Researcher: The target is a bacterial VOC family protein: MARKKQNGKKSTAKSTKKSAAKKSGSSGSRGKAKTPKKASPVKHKGVPSGYTSITPYISVENADQAIDFYRRAFDAKEKGRLSMPDGRIAHAEIQIGNALIMLSDAAPEWNNPGPRQIGGTPVTLHLYVADVDRTFQKAIDAGATVERPVDDQFYGDRMGVLLDPYGHRWSVGTQLEQLTFRQMQTRMEKIFGAE

The starting design is an 82-residue minibinder: MSYDEQLAQIERYMEAVREQAEDEAAEIEREIREAEREGGEEGRARAEELREELAALYRMLGFALDFLQEFFDYVRRLRAAA

Predicted complex (target, then binder):
Amino acid sequence: MARKKQNGKKSTAKSTKKSAAKKSGSSGSRGKAKTPKKASPVKHKGVPSGYTSITPYISVENADQAIDFYRRAFDAKEKGRLSMPDGRIAHAEIQIGNALIMLSDAAPEWNNPGPRQIGGTPVTLHLYVADVDRTFQKAIDAGATVERPVDDQFYGDRMGVLLDPYGHRWSVGTQLEQLTFRQMQTRMEKIFGAE
Amino acid sequence: MSYDEQLAQIERYMEAVREQAEDEAAEIEREIREAEREGGEEGRARAEELREELAALYRMLGFALDFLQEFFDYVRRLRAAA
């Protein structure tokens, strides 16, 4: 087997990466100067492009299969992954809507359990989508279970709650109406107030 | 598996993940050179996109190595307490 890559001196740190490379689009920005001296200052107040200040980082069993579930349920787009030799994912990133989610395989033997090993999760990920009824059904078809059926809420959202096959909880909603506080108050009085 | 064996396994995983990222980066670098050779506004725009992807790949490698380092540190603490 002589196909071993020869990453001699030339392949020092510079010979890098491609898993996320299959994106199209144009940025219009010039590339780096031909003679860069050192790293550029941070331009985003420390938040890299494509990330938000809170970027979820979840553990799941069988992360490869979980990414396929999130693709089918939530139209997730895989941005990239790095796998360990045993097939588990050390790190992966998926895009759902305008948000990036980081995930890794659970490794309970090394003190990194997922929700199934813990027996629950204290976190609910709230996902806004264009059509909650469609997304809810896609998630069920992909293997999620219903924790709370989709219904209209007094504050103008239509939402429900799902438990995904990996034990993470998702509340999924669509804002149907943008209500003033008085409109919400009136609705609440009809629901909860007798007077 | 002994703690020393687990530590060695985690180190092999770190090396393998690093090599995977370096192999992918080499492919992206080849695509950058092709885009620059084709030239024009489209070639330069594609090369810039590929450089952004390359930076993202290295950031992902950092997260993957941090993930494995936490396992290494955990097992090392168990060995020290044993």

How does it sit?

Modeller: Two helices lie across the target's strands and neighbouring loops. Binder V17, M60, A64 and F67 cover a hydrophobic patch around target L82, M84 and A90, while binder I10, Y13, F71 and Y74 surround the target's loop residue W110. All structures and binding effects here are computed, with nothing measured.

Researcher: Binder Q6, in helix 1, hydrogen-bonds to target W110. Would you keep the Q6V variant or drop it?

Modeller: Drop it; predicted binding suffers. Valine cannot make that bond, which may matter, but the variant's placement is too uncertain to read contacts from.

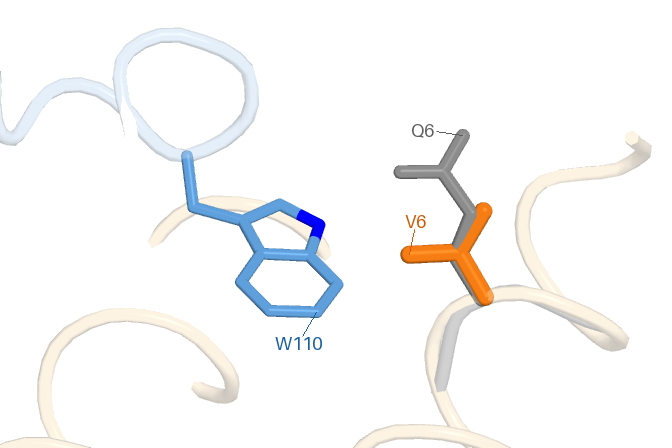
Q6V near target W110, with the variant laid onto the earlier pose, the old side chain gray, the new one orange and target residues blue. These views use one predicted model apiece and draw its polar contacts as dashes; some don't hold up in repeat predictions, and the text doesn't count them.

Researcher: Binder Y58, in helix 2, has no stable target contact. True or false: Y58R would outperform the starting design.

Modeller: True, by a large predicted margin, making it the best design so far. The binder shifts, but arginine finds no lasting partner either, so the contacts don't explain the gain.

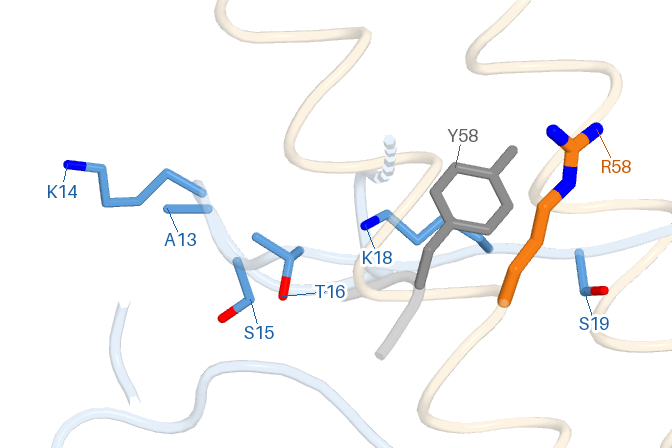
Y58R with target K14, S15, T16 and K18.

Researcher: Binder E22, in helix 1, also lacks a regular partner. What happens with E22R?

Modeller: Binding probably stays level, so E22 remains. The arginine is unengaged too. Binder V75 reaches target W110 while binder V17 leaves target M84, perhaps an even trade.

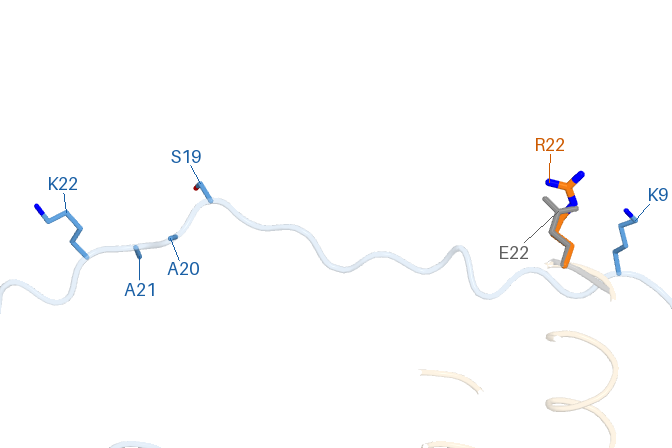
E22R with target S19, A20, A21 and K22.

Researcher: Binder A21 touches target L82, binder R46 has no firm contact, and binder M60 lies against target G80, R81, L82, H91 and E93. Your verdict on A21T, R46Y and M60Q together?

Modeller: Looser, the prediction says, so they are discarded. In a different pose, threonine only grazes target L82 and tyrosine stays free. Glutamine keeps target H91 and hydrogen-bonds to E93, but leaves G80 through L82. Lost hydrophobic cover is a plausible cause, though no substitution is isolated.

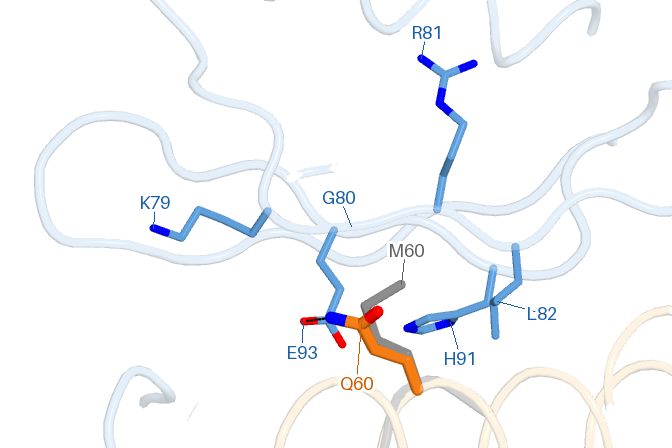
M60Q with target G80, R81, L82, H91 and E93, the old binder laid onto the new pose.

Researcher: Binder Q20 touches target L82 and hydrogen-bonds to the S83 backbone. Binder E53 meets target T16, and binder R59 meets target P48 and Y51. Suppose Q20R, E53D and R59P were present. A poorer binder?

Modeller: Yes, far poorer in the prediction, and none is kept. Arginine merely brushes target N7, aspartate moves to target M1, and proline holds nothing. Binder M60 also loses target L82. The missing backbone bond and a proline disrupting helix 2 could both contribute.

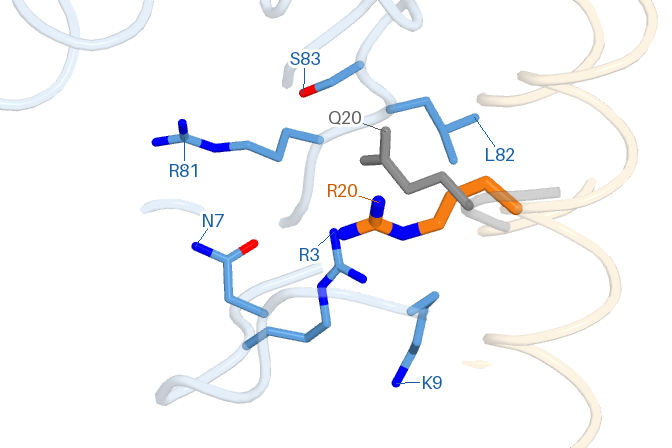
Q20R with target N7, L82 and S83.

Researcher: Binder L57, in helix 2, just grazes target L82. How does L57W look?

Modeller: Unremarkable, with predicted binding unchanged, so leucine stays. Tryptophan reaches target A2, R3, G80 and L82, and binder E31 and E53 form salt bridges with target R3. However, binder Q20 and L61 lose target L82, and binder V17 loses M84. The bulky ring seems to trade old contacts for new.

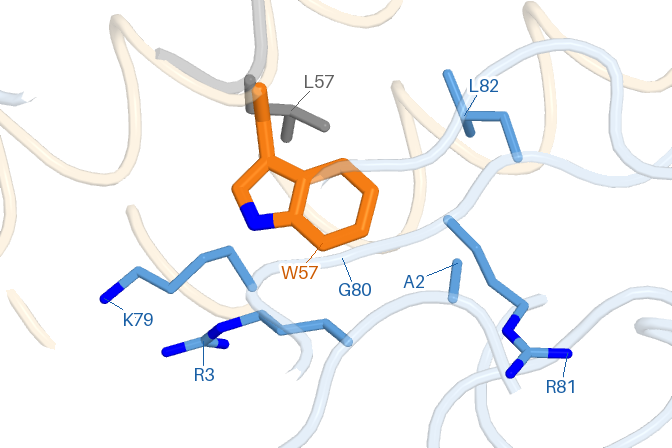
L57W with target A2, R3, G80 and L82, the old binder laid onto the new pose.

Researcher: Back to binder E53, against target T16. Keep or drop E53P?

Modeller: Either way; predicted binding doesn't shift, and E53 stays. Proline gives up target T16, suggesting that contact is worth little.

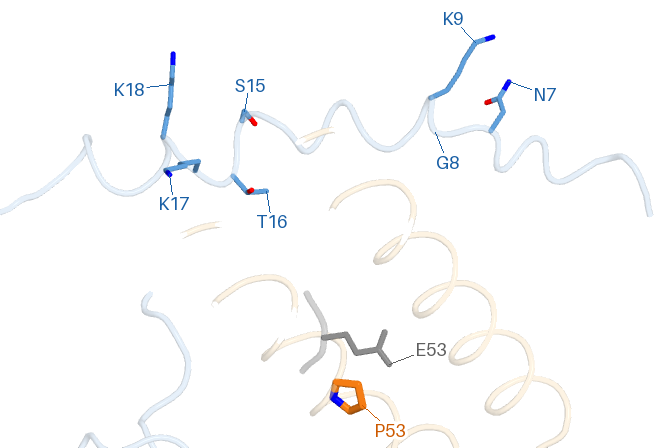
E53P with target S15, T16 and K17.

Researcher: Binder F71, in helix 2, rests against target A107, W110 and N112. True or false: F71A would outperform the best design so far.

Modeller: True, it is predicted to, and it is carried forward. Alanine retains only target W110, but binder F67 and L68 now reach that tryptophan as Q6 and Q9 release it. Binder E31 also pairs with target R3. Removing the ring may let W110 settle against helix 2.

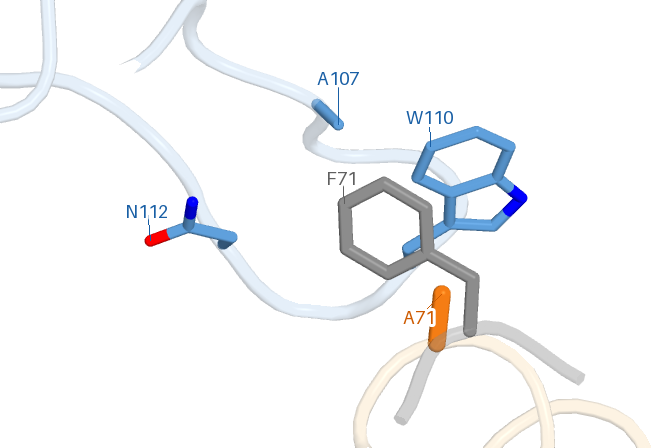
F71A with target A107, W110 and N112.

Researcher: Binder V17 touches target L82 and M84, while binder A56 and G62, in helix 2, have no steady partners. What happens with V17I, A56R and G62D?

Modeller: Binding probably improves, and all three join the best design so far. The larger isoleucine adds target S83. Arginine hydrogen-bonds to target Y51 and forms a salt bridge with E93, despite lying against the like-charged K79. Aspartate stays free. Binder R59 gains a hydrogen bond to target Y51 and binder F63 reaches Y57, though binder A21 and L68 lose their contacts on the hydrophobic patch. Fuller packing and charge pairing could both help, but the credit can't be divided.

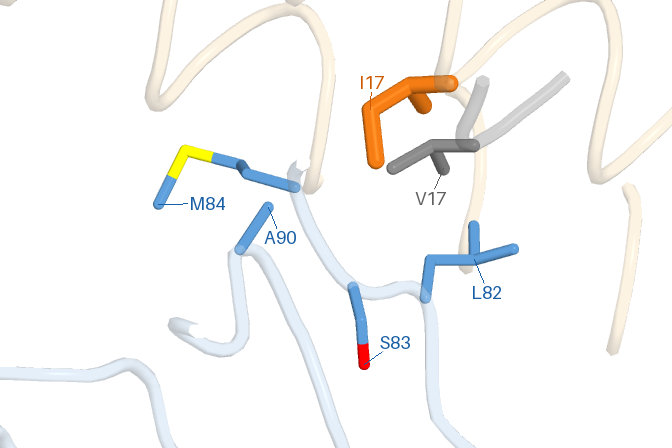
V17I with target L82, S83, M84 and A90.

Researcher: Binder E15, in helix 1, brushes target S24. Tighter, looser or the same with E15D?

Modeller: The same, as modelled, so it isn't adopted. The shorter acid loses a contact that was apparently marginal.

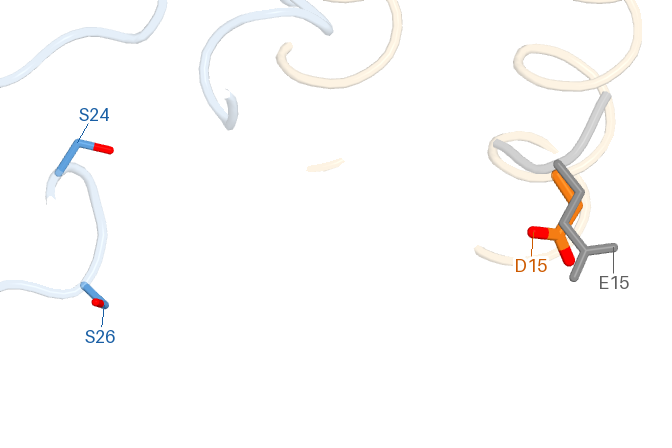
E15D with target S24 and S26.

Researcher: Binder E11 has no stable contact. Binder F63 touches target Y57, H91 and M102, and binder F67 touches target M84, A90, S104 and W110. Would E11R, F63Y and F67W make a poorer binder?

Modeller: No, it is expected to be about as good, and they are left out. Arginine stays free, tyrosine loses target Y57, and tryptophan adds target A107 and N112, while binder A64 leaves target L82. Larger aromatics seem tolerated together, without net benefit.

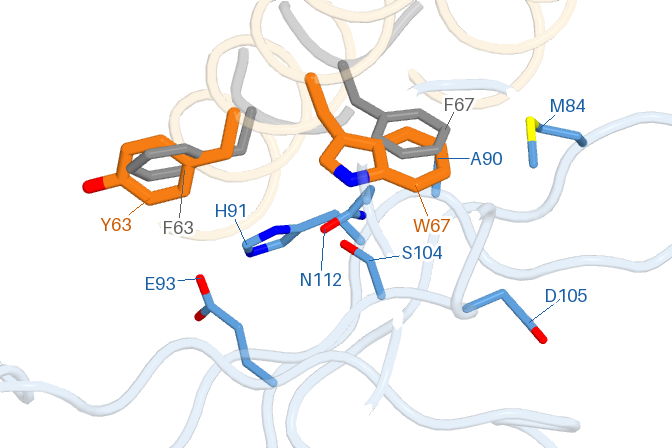
F67W and F63Y with target M84, A90, H91, S104 and N112.

Researcher: Binder Y13 lies against target M84, P85, D86 and W110, hydrogen-bonding to D86. How does Y13F look?

Modeller: Unremarkable; computed binding holds steady, and tyrosine stays. Phenylalanine keeps the same neighbours without the hydrogen bond, and binder L68 regains target M84. The ring probably matters more than its hydroxyl.

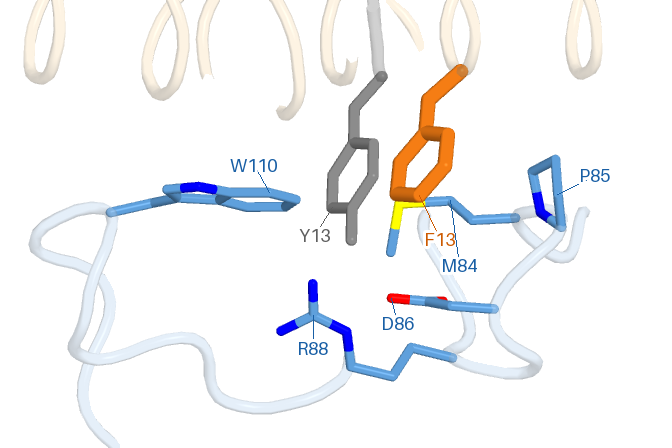
Y13F with target M84, P85, D86 and W110.

Researcher: Binder A64, in helix 2, sits against target L82. Keep or drop A64Y?

Modeller: Drop it; predicted binding suffers badly. Tyrosine touches target M84 and A90 instead, while binder Y13 loses target P85 and D86, and binder I17 loses S83. The ring likely overfills a tight space, pushing helix 1 away.

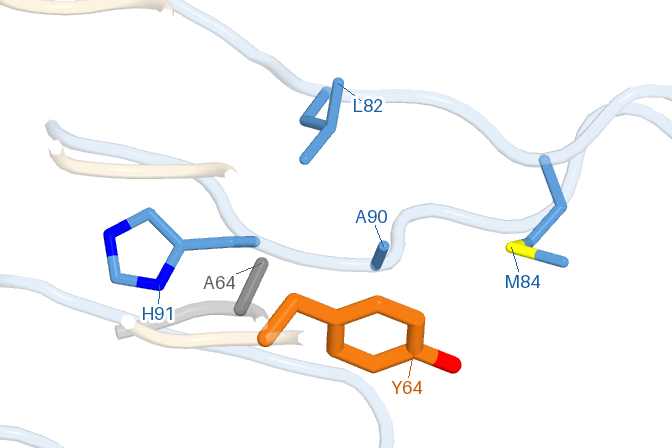
A64Y with target L82, M84, A90 and H91.

Researcher: Binder E11 is unengaged, binder E24 skims target R81 and L82, and binder R59 touches target P48 and Y51, hydrogen-bonding to the latter. True or false: E11Y, E24R and R59K would outperform the best design so far.

Modeller: False, the variant is predicted to underperform and is set aside. Neither tyrosine nor the new arginine finds a partner. Lysine keeps both neighbours but not the hydrogen bond, and binder F63 loses target Y57. Those losses may contribute, as might placing a positive charge near target R81.

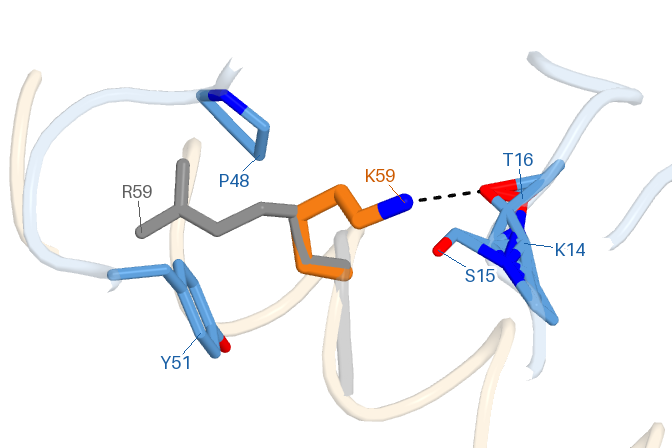
R59K with target P48 and Y51, the old binder laid onto the new pose.

Researcher: Binder E31, in helix 1, now only brushes target K5. What happens with E31P?

Modeller: Binding probably stays level, so glutamate remains. Proline makes no lasting contact, and binder A64 gains target A90. This position seems peripheral.

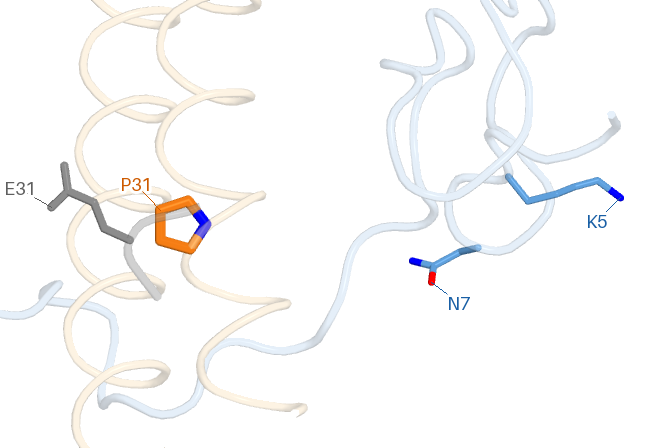
E31P with target K5 and N7.

Researcher: Binder E11 is still free, and binder E24 skims target R81 and L82. Binder Q20 holds target L82 and the S83 backbone. Your verdict on E11Y, Q20R and E24M?

Modeller: Looser, by prediction, so they are not kept. Tyrosine stays free and methionine settles on target L82, but arginine only grazes S83, and binder R59 loses its hydrogen bond to target Y51. Both variants containing Q20R forfeit the backbone bond and fare worse, which implicates it without isolating it.

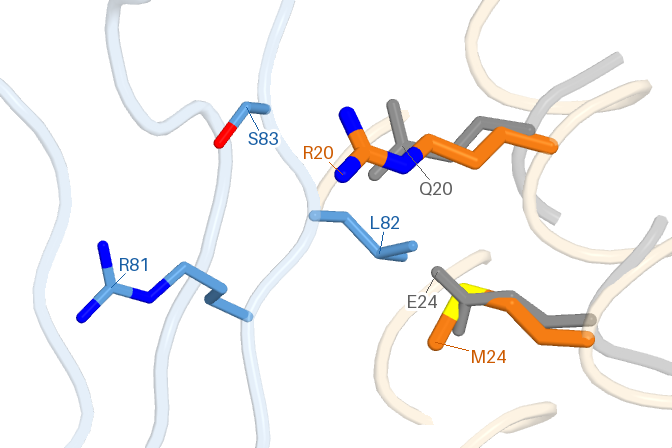
E24M and Q20R with target R81, L82 and S83.

Researcher: Which design is best overall?

Modeller: The one carrying V17I, A56R, Y58R, G62D and F71A, with a confidently modelled interface and far better predicted binding than the start: MSYDEQLAQIERYMEAIREQAEDEAAEIEREIREAEREGGEEGRARAEELREELARLRRMLDFALDFLQEAFDYVRRLRAAA

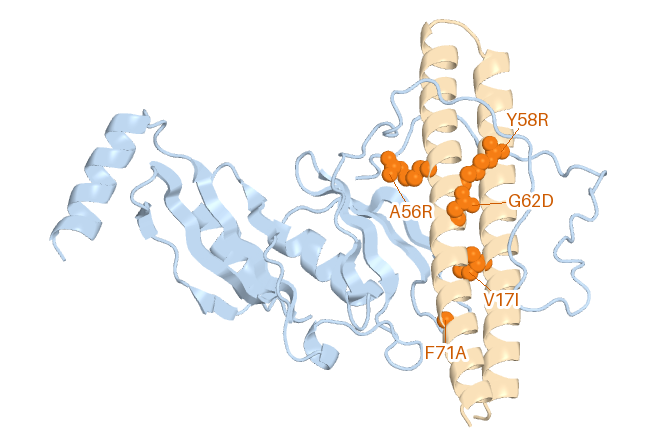
The final complex, target pale blue and binder pale orange, with side chains that differ from the start as orange spheres.

Researcher: What does this target want from a binder?

Modeller: The predictions favor hydrophobic side chains at binder positions 17 and 60 over the target's L82 patch, aromatics at 13, 63 and 67, and alanine at 64 and 71, the latter apparently leaving room for target W110. They favor arginine at binder position 58, for unexplained reasons. Less certainly, since these changed only in groups, they favor binder Q20 bonding to the target S83 backbone, and binder R56 and R59 engaging target Y51, with R56 also pairing with target E93. Above all, they argue against bulk at binder position 64, and against trading these central contacts for new ones on the target's N-terminal stretch.